Mutating a minibinder against a bacterial plasmid stabilization protein

Target, a bacterial plasmid stabilization protein: MKKEEYKILLLPSGQRDLDDITDKKLLLRLKESMLSLKSDTRPHGCIKLLDKEGGHRIRVGDYRYCYRIDDTSREVFIYRVKHRKDVYR

Starting binder: SDEELVERAFELVRRAARRGVTPEERRALGDEALEVIRRVGSVEAVELFYKVVLWNFFVLQQPPPGSPEYREAESLKREIERIIAEQEALEAQ

Predicted complex (target, then binder):
């Protein structure tokens, strides 16, 4: 059966993190990765986070972004985008 | 605080974008979000919300040109641009 796509939302906190990224190629890769979540909210290689209910993390190059899945509203909230060395700060 | 106002405005536009919301409800929520953003004291915080709108309603949503979703996003974008311009003019005086 065809499944309804999720709406992908970048929270203000995630936008603050994106403001620090000036690499246009990286921003494009992040955009494409985030868009792919519409049809697959748990792609291969995603990591479930224990410290946030429904939280997950995906790697894009040296960066990672964190998101929450709300299955009731069919929304994904991207709340963190950090360089791999800063993810746990 | 400006951060709380930006979060409130985001929640309003998020609700406006949900399935099942009528066009009239969407307009009301968008207008309420703009009223909240007009209370923000710093241009930097309004600019953050502007970027949130650009990323969420153009980059990630990718609405078809000419669709109701595109027109609504473009209208919101233009109103925020006007607010930024007004705040920048006031700060320059």

All structures here are computed, and each effect on binding is inferred from how the modelled interface scores, not measured.

The binder mutant Glu7→Phe/Lys51→Asn/Val52→Thr scores above the starting design and becomes the current lead. On helix 1, Phe7 keeps the contact with target Pro12 and extends it to Ser13, plausibly because an aromatic ring covers this surface better than a carboxylate. On helix 3, Asn51 trades a salt bridge to target Asp19 for a hydrogen bond, while Thr52 lies against target Pro12 and Gln15 as valine did. No single mutation can be credited.

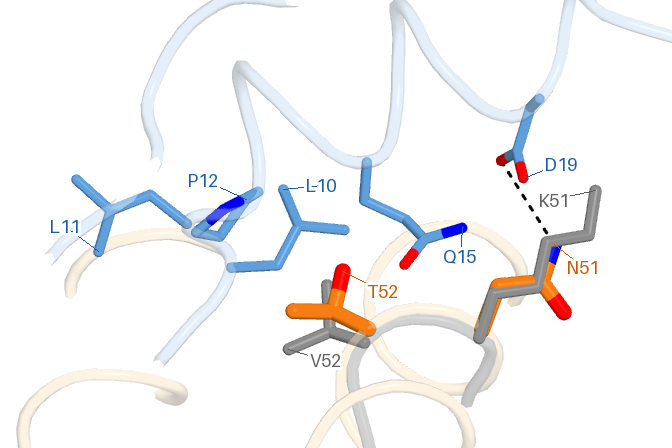
Val52→Thr and Lys51→Asn near target Pro12, Gln15 and Asp19, with old side chains gray, new ones orange and target residues blue. Each close-up shows one of several predicted models, with close polar atoms joined by dashes; the text counts only contacts that most of the models share.

With Phe7→Trp/Arg14→Pro/Asn56→Asp, the mutant scores far below the current lead and has no reliable binding mode. Proline probably disrupts helix 1, and it replaces an arginine that touched target Leu9 and Phe77 and paired with Glu75. Asn56 was hydrogen-bonded to the backbone of target Leu10, and aspartate lacks its amide donor.

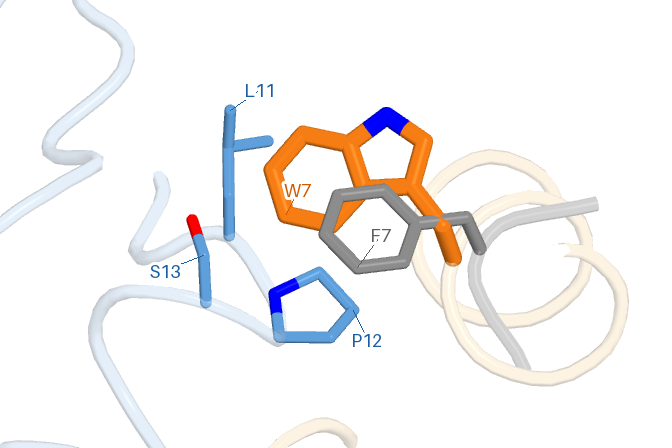
Phe7→Trp overlaid on the lead's pose, beside target Leu11, Pro12 and Ser13.

Glu3→Asp/Asn51→Ser/Leu60→Gln is predicted to be very harmful. Asp3 retains the salt bridge to target Arg16, but the shorter Ser51 loses the hydrogen bond to target Asp19. Gln60, on helix 3, still meets target Ile8 and Leu35 and bonds to the Ile8 backbone, though a polar amide may be a poor match for these aliphatic neighbours.

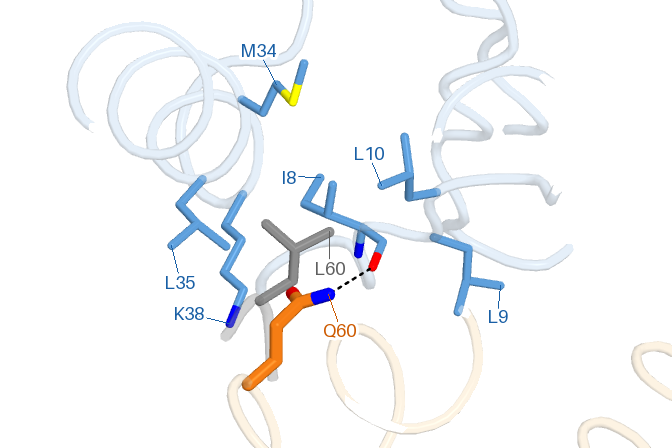
Leu60→Gln among target Ile8, Leu35 and Lys38.

For Glu3→Asp/Leu60→Val/Gln61→Tyr, the modelled interface deteriorates sharply. Asp3 and Val60 preserve their predecessors' contacts, and Tyr61 settles against target Lys7, which glutamine only brushed. Elsewhere, binder Trp55 loses target Lys31, Thr52 loses Pro12 and Phe7 loses Ser13. The contacts at the mutated sites do not explain so large a drop.

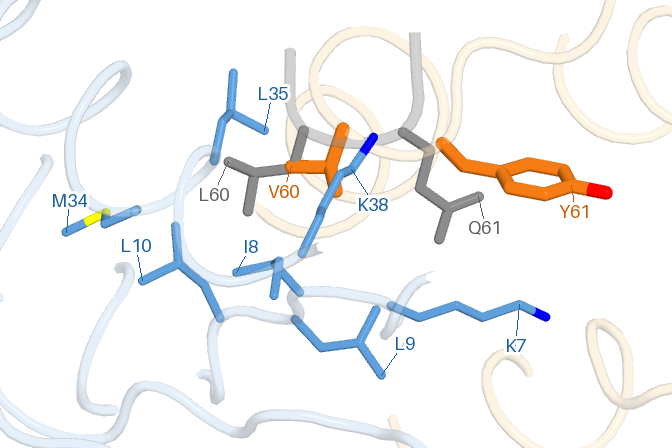
Leu60→Val and Gln61→Tyr near target Lys7, Ile8 and Leu35.

Val6→Tyr/Phe10→Leu/Gln61→Trp scores far below the current lead, and the complex cannot be modelled with confidence. On helix 1, Val6 and Phe10 both rested on target Pro12, with Phe10 also covering Leu11. Enlarging one and shrinking the other may spoil that fit, although the bulky Trp61 could also be responsible.

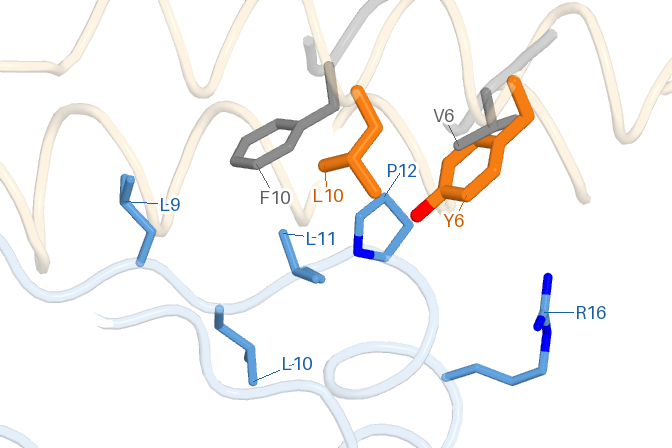
Phe10→Leu and Val6→Tyr overlaid on the lead's pose, around target Leu11 and Pro12.

Ala17→Leu/Val43→Ala/Thr52→Ser leaves predicted affinity essentially unchanged, and the current lead stays. Leu17 touches target Leu9, where alanine made a backbone hydrogen bond to target Lys7. Ser52 gives up target Pro12 and only grazes Leu10 and Gln15, while position 43 has no lasting contact either way. Small gains and losses may cancel.

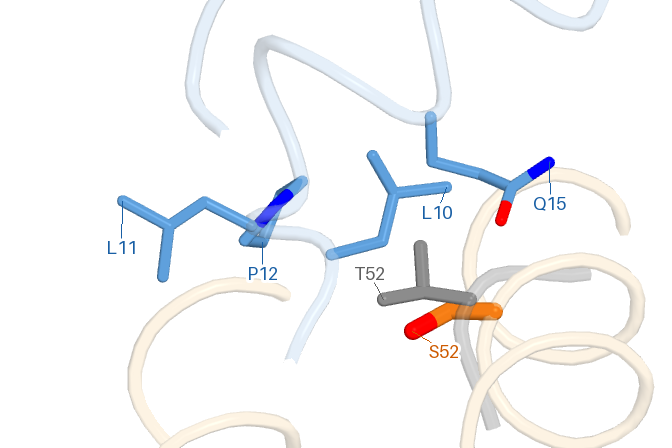
Thr52→Ser beside target Leu10, Pro12 and Gln15.

Under Glu3→Asp/Phe7→Met/Asn56→Gln, predicted affinity decreases steeply. Asp3 loses target Arg16, and Met7 holds target Pro12 but not Ser13. Gln56 bonds to the backbone of both target Ile8 and Leu10, yet binder Val6, Phe10 and Arg14 lose target Pro12, Leu11 and Leu9, respectively. The longer amide may keep its hydrogen bonding at the expense of helix 1 packing.

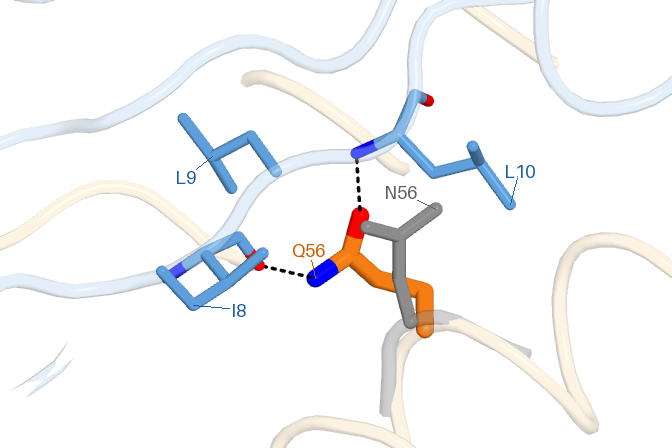
Asn56→Gln alongside target Ile8, Leu9 and Leu10.

The mutant Phe7→Met/Leu48→Met/Leu60→Asn scores far below the current lead, with no dependable placement on the target. It removes the ring over target Pro12, puts a more flexible chain where Leu48 met target Gln15 and Arg16, and again makes position 60 polar. Any of these could contribute.

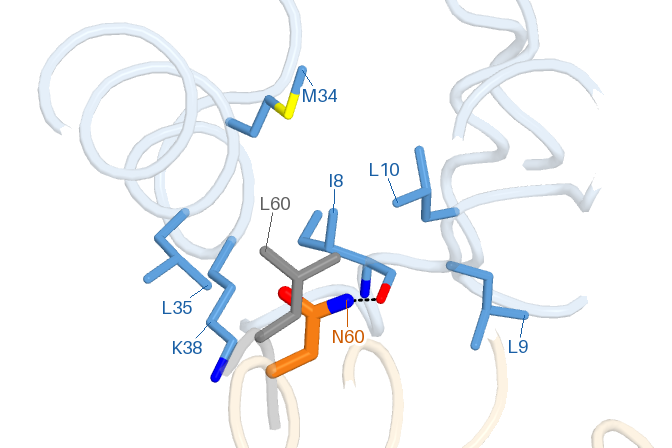
Leu60→Asn near target Ile8, Leu35 and Lys38.

Glu3→Lys/Arg14→Glu/Leu48→Pro is predicted to be harmful. The charge reversals remove the salt bridges to target Arg16 and Glu75, and Glu14 touches target Leu11 instead of Leu9 and Phe77. Pro48 leaves target Gln15 and Arg16 and may distort helix 3. Binder Arg18 takes over the packing that Arg14 supplied, but Val6 and Phe7 come off target Pro12.

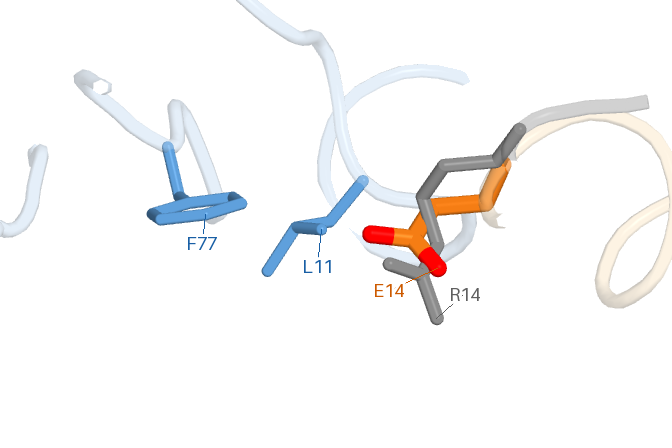
Arg14→Glu near target Leu11 and Phe77, with the earlier binder overlaid on the mutant's pose.

The modelled interface deteriorates with Glu3→Gln/Arg14→Lys/Asn51→Asp. Gln3 reduces the salt bridge with target Arg16 to a hydrogen bond, and Lys14 keeps target Phe77 but loses Leu9 and Glu75. Asp51 places a negative charge beside target Asp19, so a likely repulsion replaces a hydrogen bond.

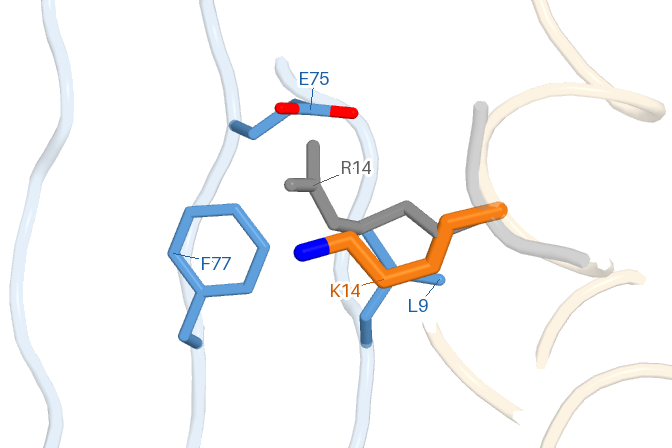
Arg14→Lys near target Leu9, Glu75 and Phe77.

Leu48→Gln/Thr52→Met/Asn56→Phe is predicted to be severely harmful, and no trustworthy complex emerges. All three lie on the contact face of helix 3. Met52 may crowd target Pro12 and Gln15, Gln48 is more polar than the leucine it replaces, and the Phe56 ring cannot hydrogen-bond to the target Leu10 backbone.

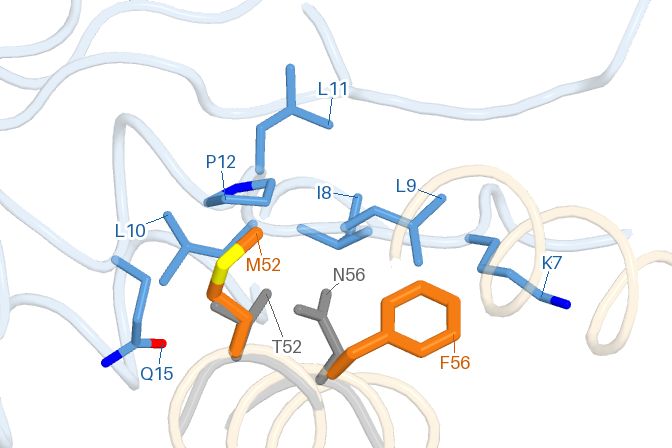
Thr52→Met and Asn56→Phe overlaid on the lead's pose, near target Leu9, Leu10, Pro12 and Gln15.

Phe7→Ile/Ala17→Ile/Asn56→Val scores far below the current lead, with its position on the target uncertain. These β-branched residues are less comfortable in helices than alanine or leucine. Ile7 also removes the ring over target Pro12, and Val56 has no polar group to offer the target backbone.

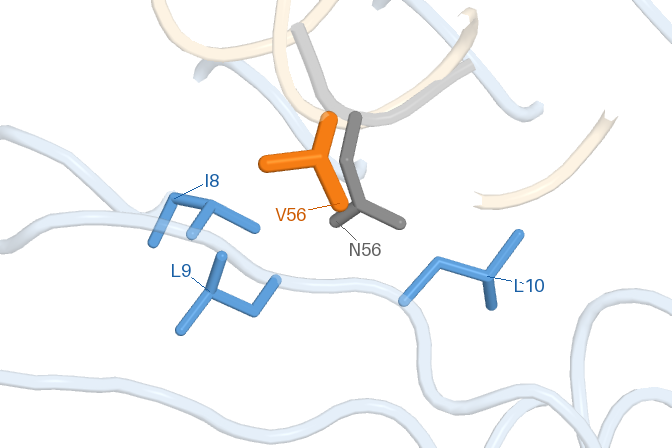
Asn56→Val overlaid on the lead's pose, along target Ile8, Leu9 and Leu10.

With Phe7→Gly/Asn56→Gly/Gln62→Arg, predicted affinity decreases greatly and the model finds no convincing pose. The glycines strip away side chains that engaged target Pro12 and Leu10, and may loosen both helices. In the loop after helix 3, Arg62 would bring positive charge near target Lys31.

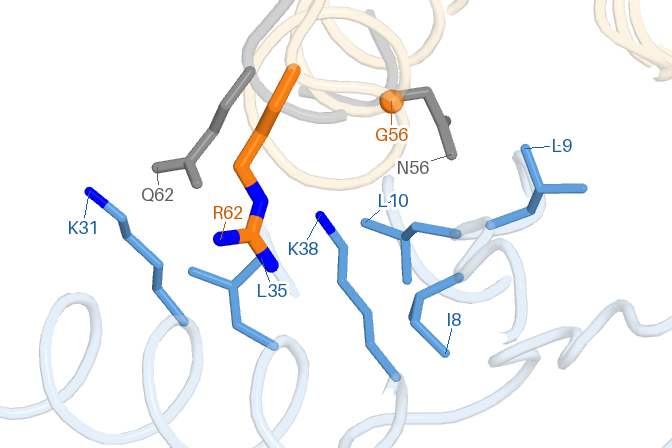
Gln62→Arg and Asn56→Gly overlaid on the lead's pose, near target Leu10, Lys31 and Leu35.

For Val6→Ala/Leu48→Met/Gln61→Asn, the modelled interface deteriorates badly. Ala6 no longer reaches target Pro12, Met48 only skims the target helix, and binder Thr52 loses target Pro12 and Gln15. Asn61 gains a hydrogen bond to the target Ile8 backbone, which apparently cannot offset the looser packing.

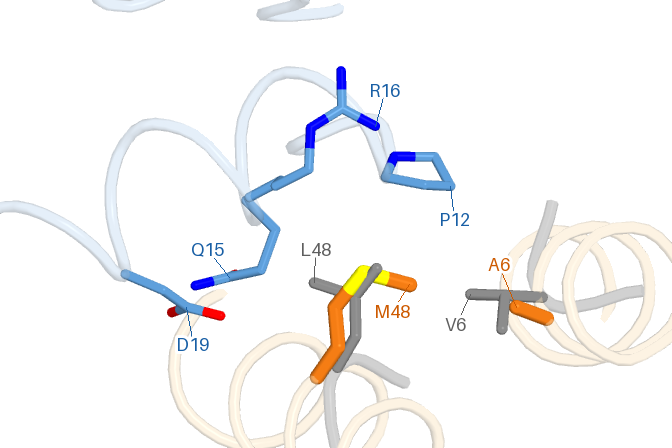
Leu48→Met and Val6→Ala around target Pro12, Gln15, Arg16 and Asp19.

Arg14→Val/Gln62→Glu/Pro68→Arg scores above the current lead and replaces it. Val14 keeps a nonpolar contact with target Leu9 while giving up Phe77 and Glu75, so the Arg14 salt bridge appears dispensable. Glu62 forms a salt bridge with target Lys31, which glutamine scarcely reached. Arg68, on helix 4, makes no steady contact, and binder Leu60 loses its backbone bond to target Lys38. The new charge pair is a plausible source of the gain, but it is not tested alone.

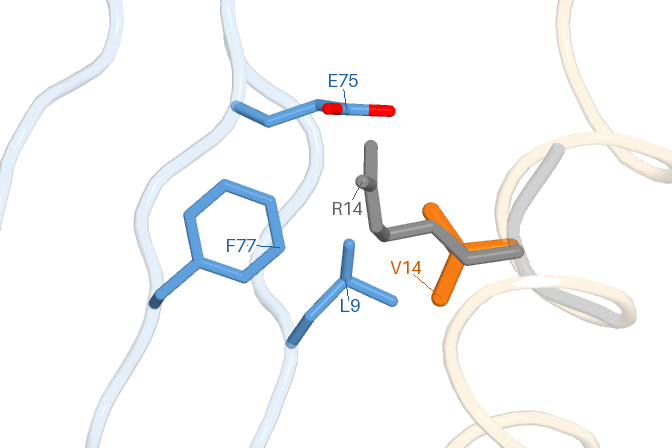
Arg14→Val near target Leu9, Glu75 and Phe77.

Phe10→Tyr/Trp55→Met/Asn56→Leu is predicted to be very harmful, and the binder shifts on the target. Tyr10 moves from target Leu11 toward Gln15. Met55 keeps target Leu10 and Lys31 but misses Leu18, which the larger indole reached. Leu56 lies against target Leu9 and Leu10 without the backbone hydrogen bond, which may have helped hold the binder in register.

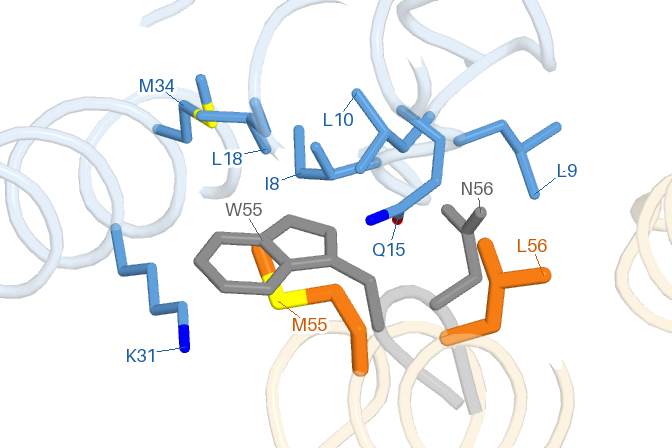
Trp55→Met and Asn56→Leu near target Leu9, Leu10, Leu18 and Lys31.

Glu3→Ala/Phe7→Tyr/Arg19→Glu is predicted to be harmless, scoring level with the current lead, which is retained. Tyr7 keeps an aromatic ring on target Leu11 and Pro12, though it loses Ser13. Ala3 drops the salt bridge to target Arg16, suggesting that this pair matters little. Loop position 19 makes no persistent contact before or after.

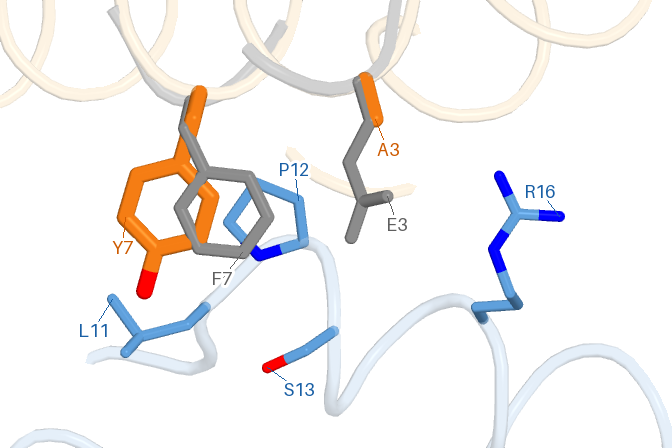
Phe7→Tyr and Glu3→Ala near target Leu11, Pro12, Ser13 and Arg16.

The mutant Phe7→Trp/Asn51→Arg/Asn56→Leu scores far below the current lead and yields no credible binding mode. Arg51 could in principle pair with target Asp19, but it and Trp7 are bulkier than the residues they replace. Leu56 again removes the amide that bonded to the target Leu10 backbone.

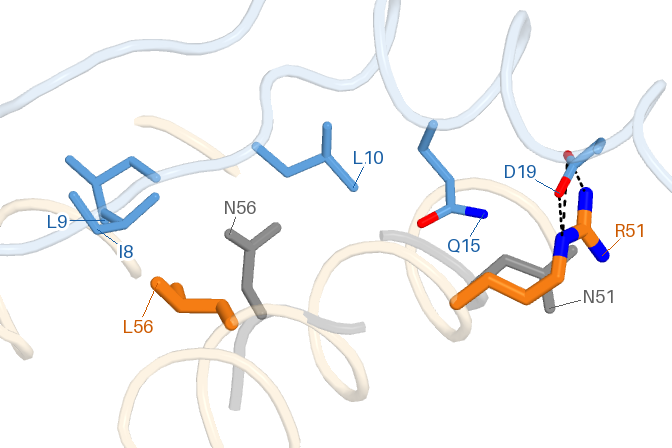
Asn51→Arg and Asn56→Leu near target Leu10, Gln15 and Asp19.

The best design overall carries Glu7→Phe/Arg14→Val/Lys51→Asn/Val52→Thr/Gln62→Glu/Pro68→Arg. It scores above the starting binder, and its interface is predicted with confidence.

Final binder: SDEELVFRAFELVVRAARRGVTPEERRALGDEALEVIRRVGSVEAVELFYNTVLWNFFVLQEPPPGSREYREAESLKREIERIIAEQEALEAQ

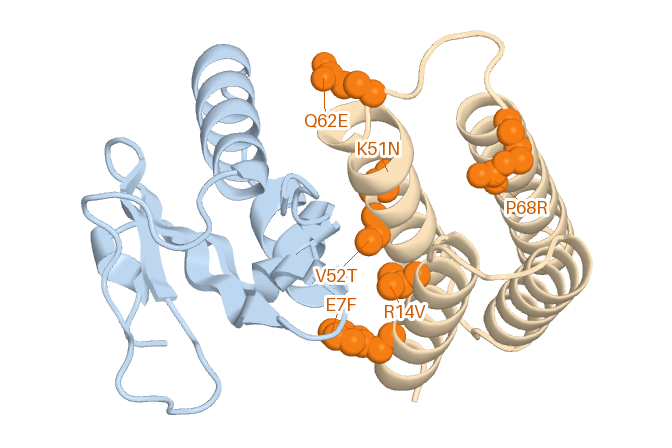
The final complex, with the target pale blue, the binder pale orange and side chains that differ from the start as orange spheres.

Against this target, the predictions favor close packing by binder helices 1 and 3 along the stretch from target Ile8 to Asp19 and against Lys31 and Leu35. Since mutations always come in groups, each preference is an inference. The most consistent is for binder Asn56, whose short amide bonds to the target Leu10 backbone: every mutant that replaces it scores far lower, even with glutamine.

Around target Leu11 and Pro12, the models favor binder Val6, Phe10 and a Phe or Tyr at 7, with a nonpolar contact from position 14 to target Leu9. On helix 3 they favor Leu48 against target Gln15 and Arg16, a small Thr or Ser at 52, the large Trp55 reaching target Leu18, and Leu60 against target Ile8 and Leu35. The preferred polar partners are binder Asn51 for target Asp19 and Glu62 for target Lys31, while the salt bridges from binder positions 3 and 14 look optional. The predictions argue against proline or glycine in the contact helices, like charges beside target Asp19 or Lys31, and trading nonpolar packing for extra hydrogen bonds.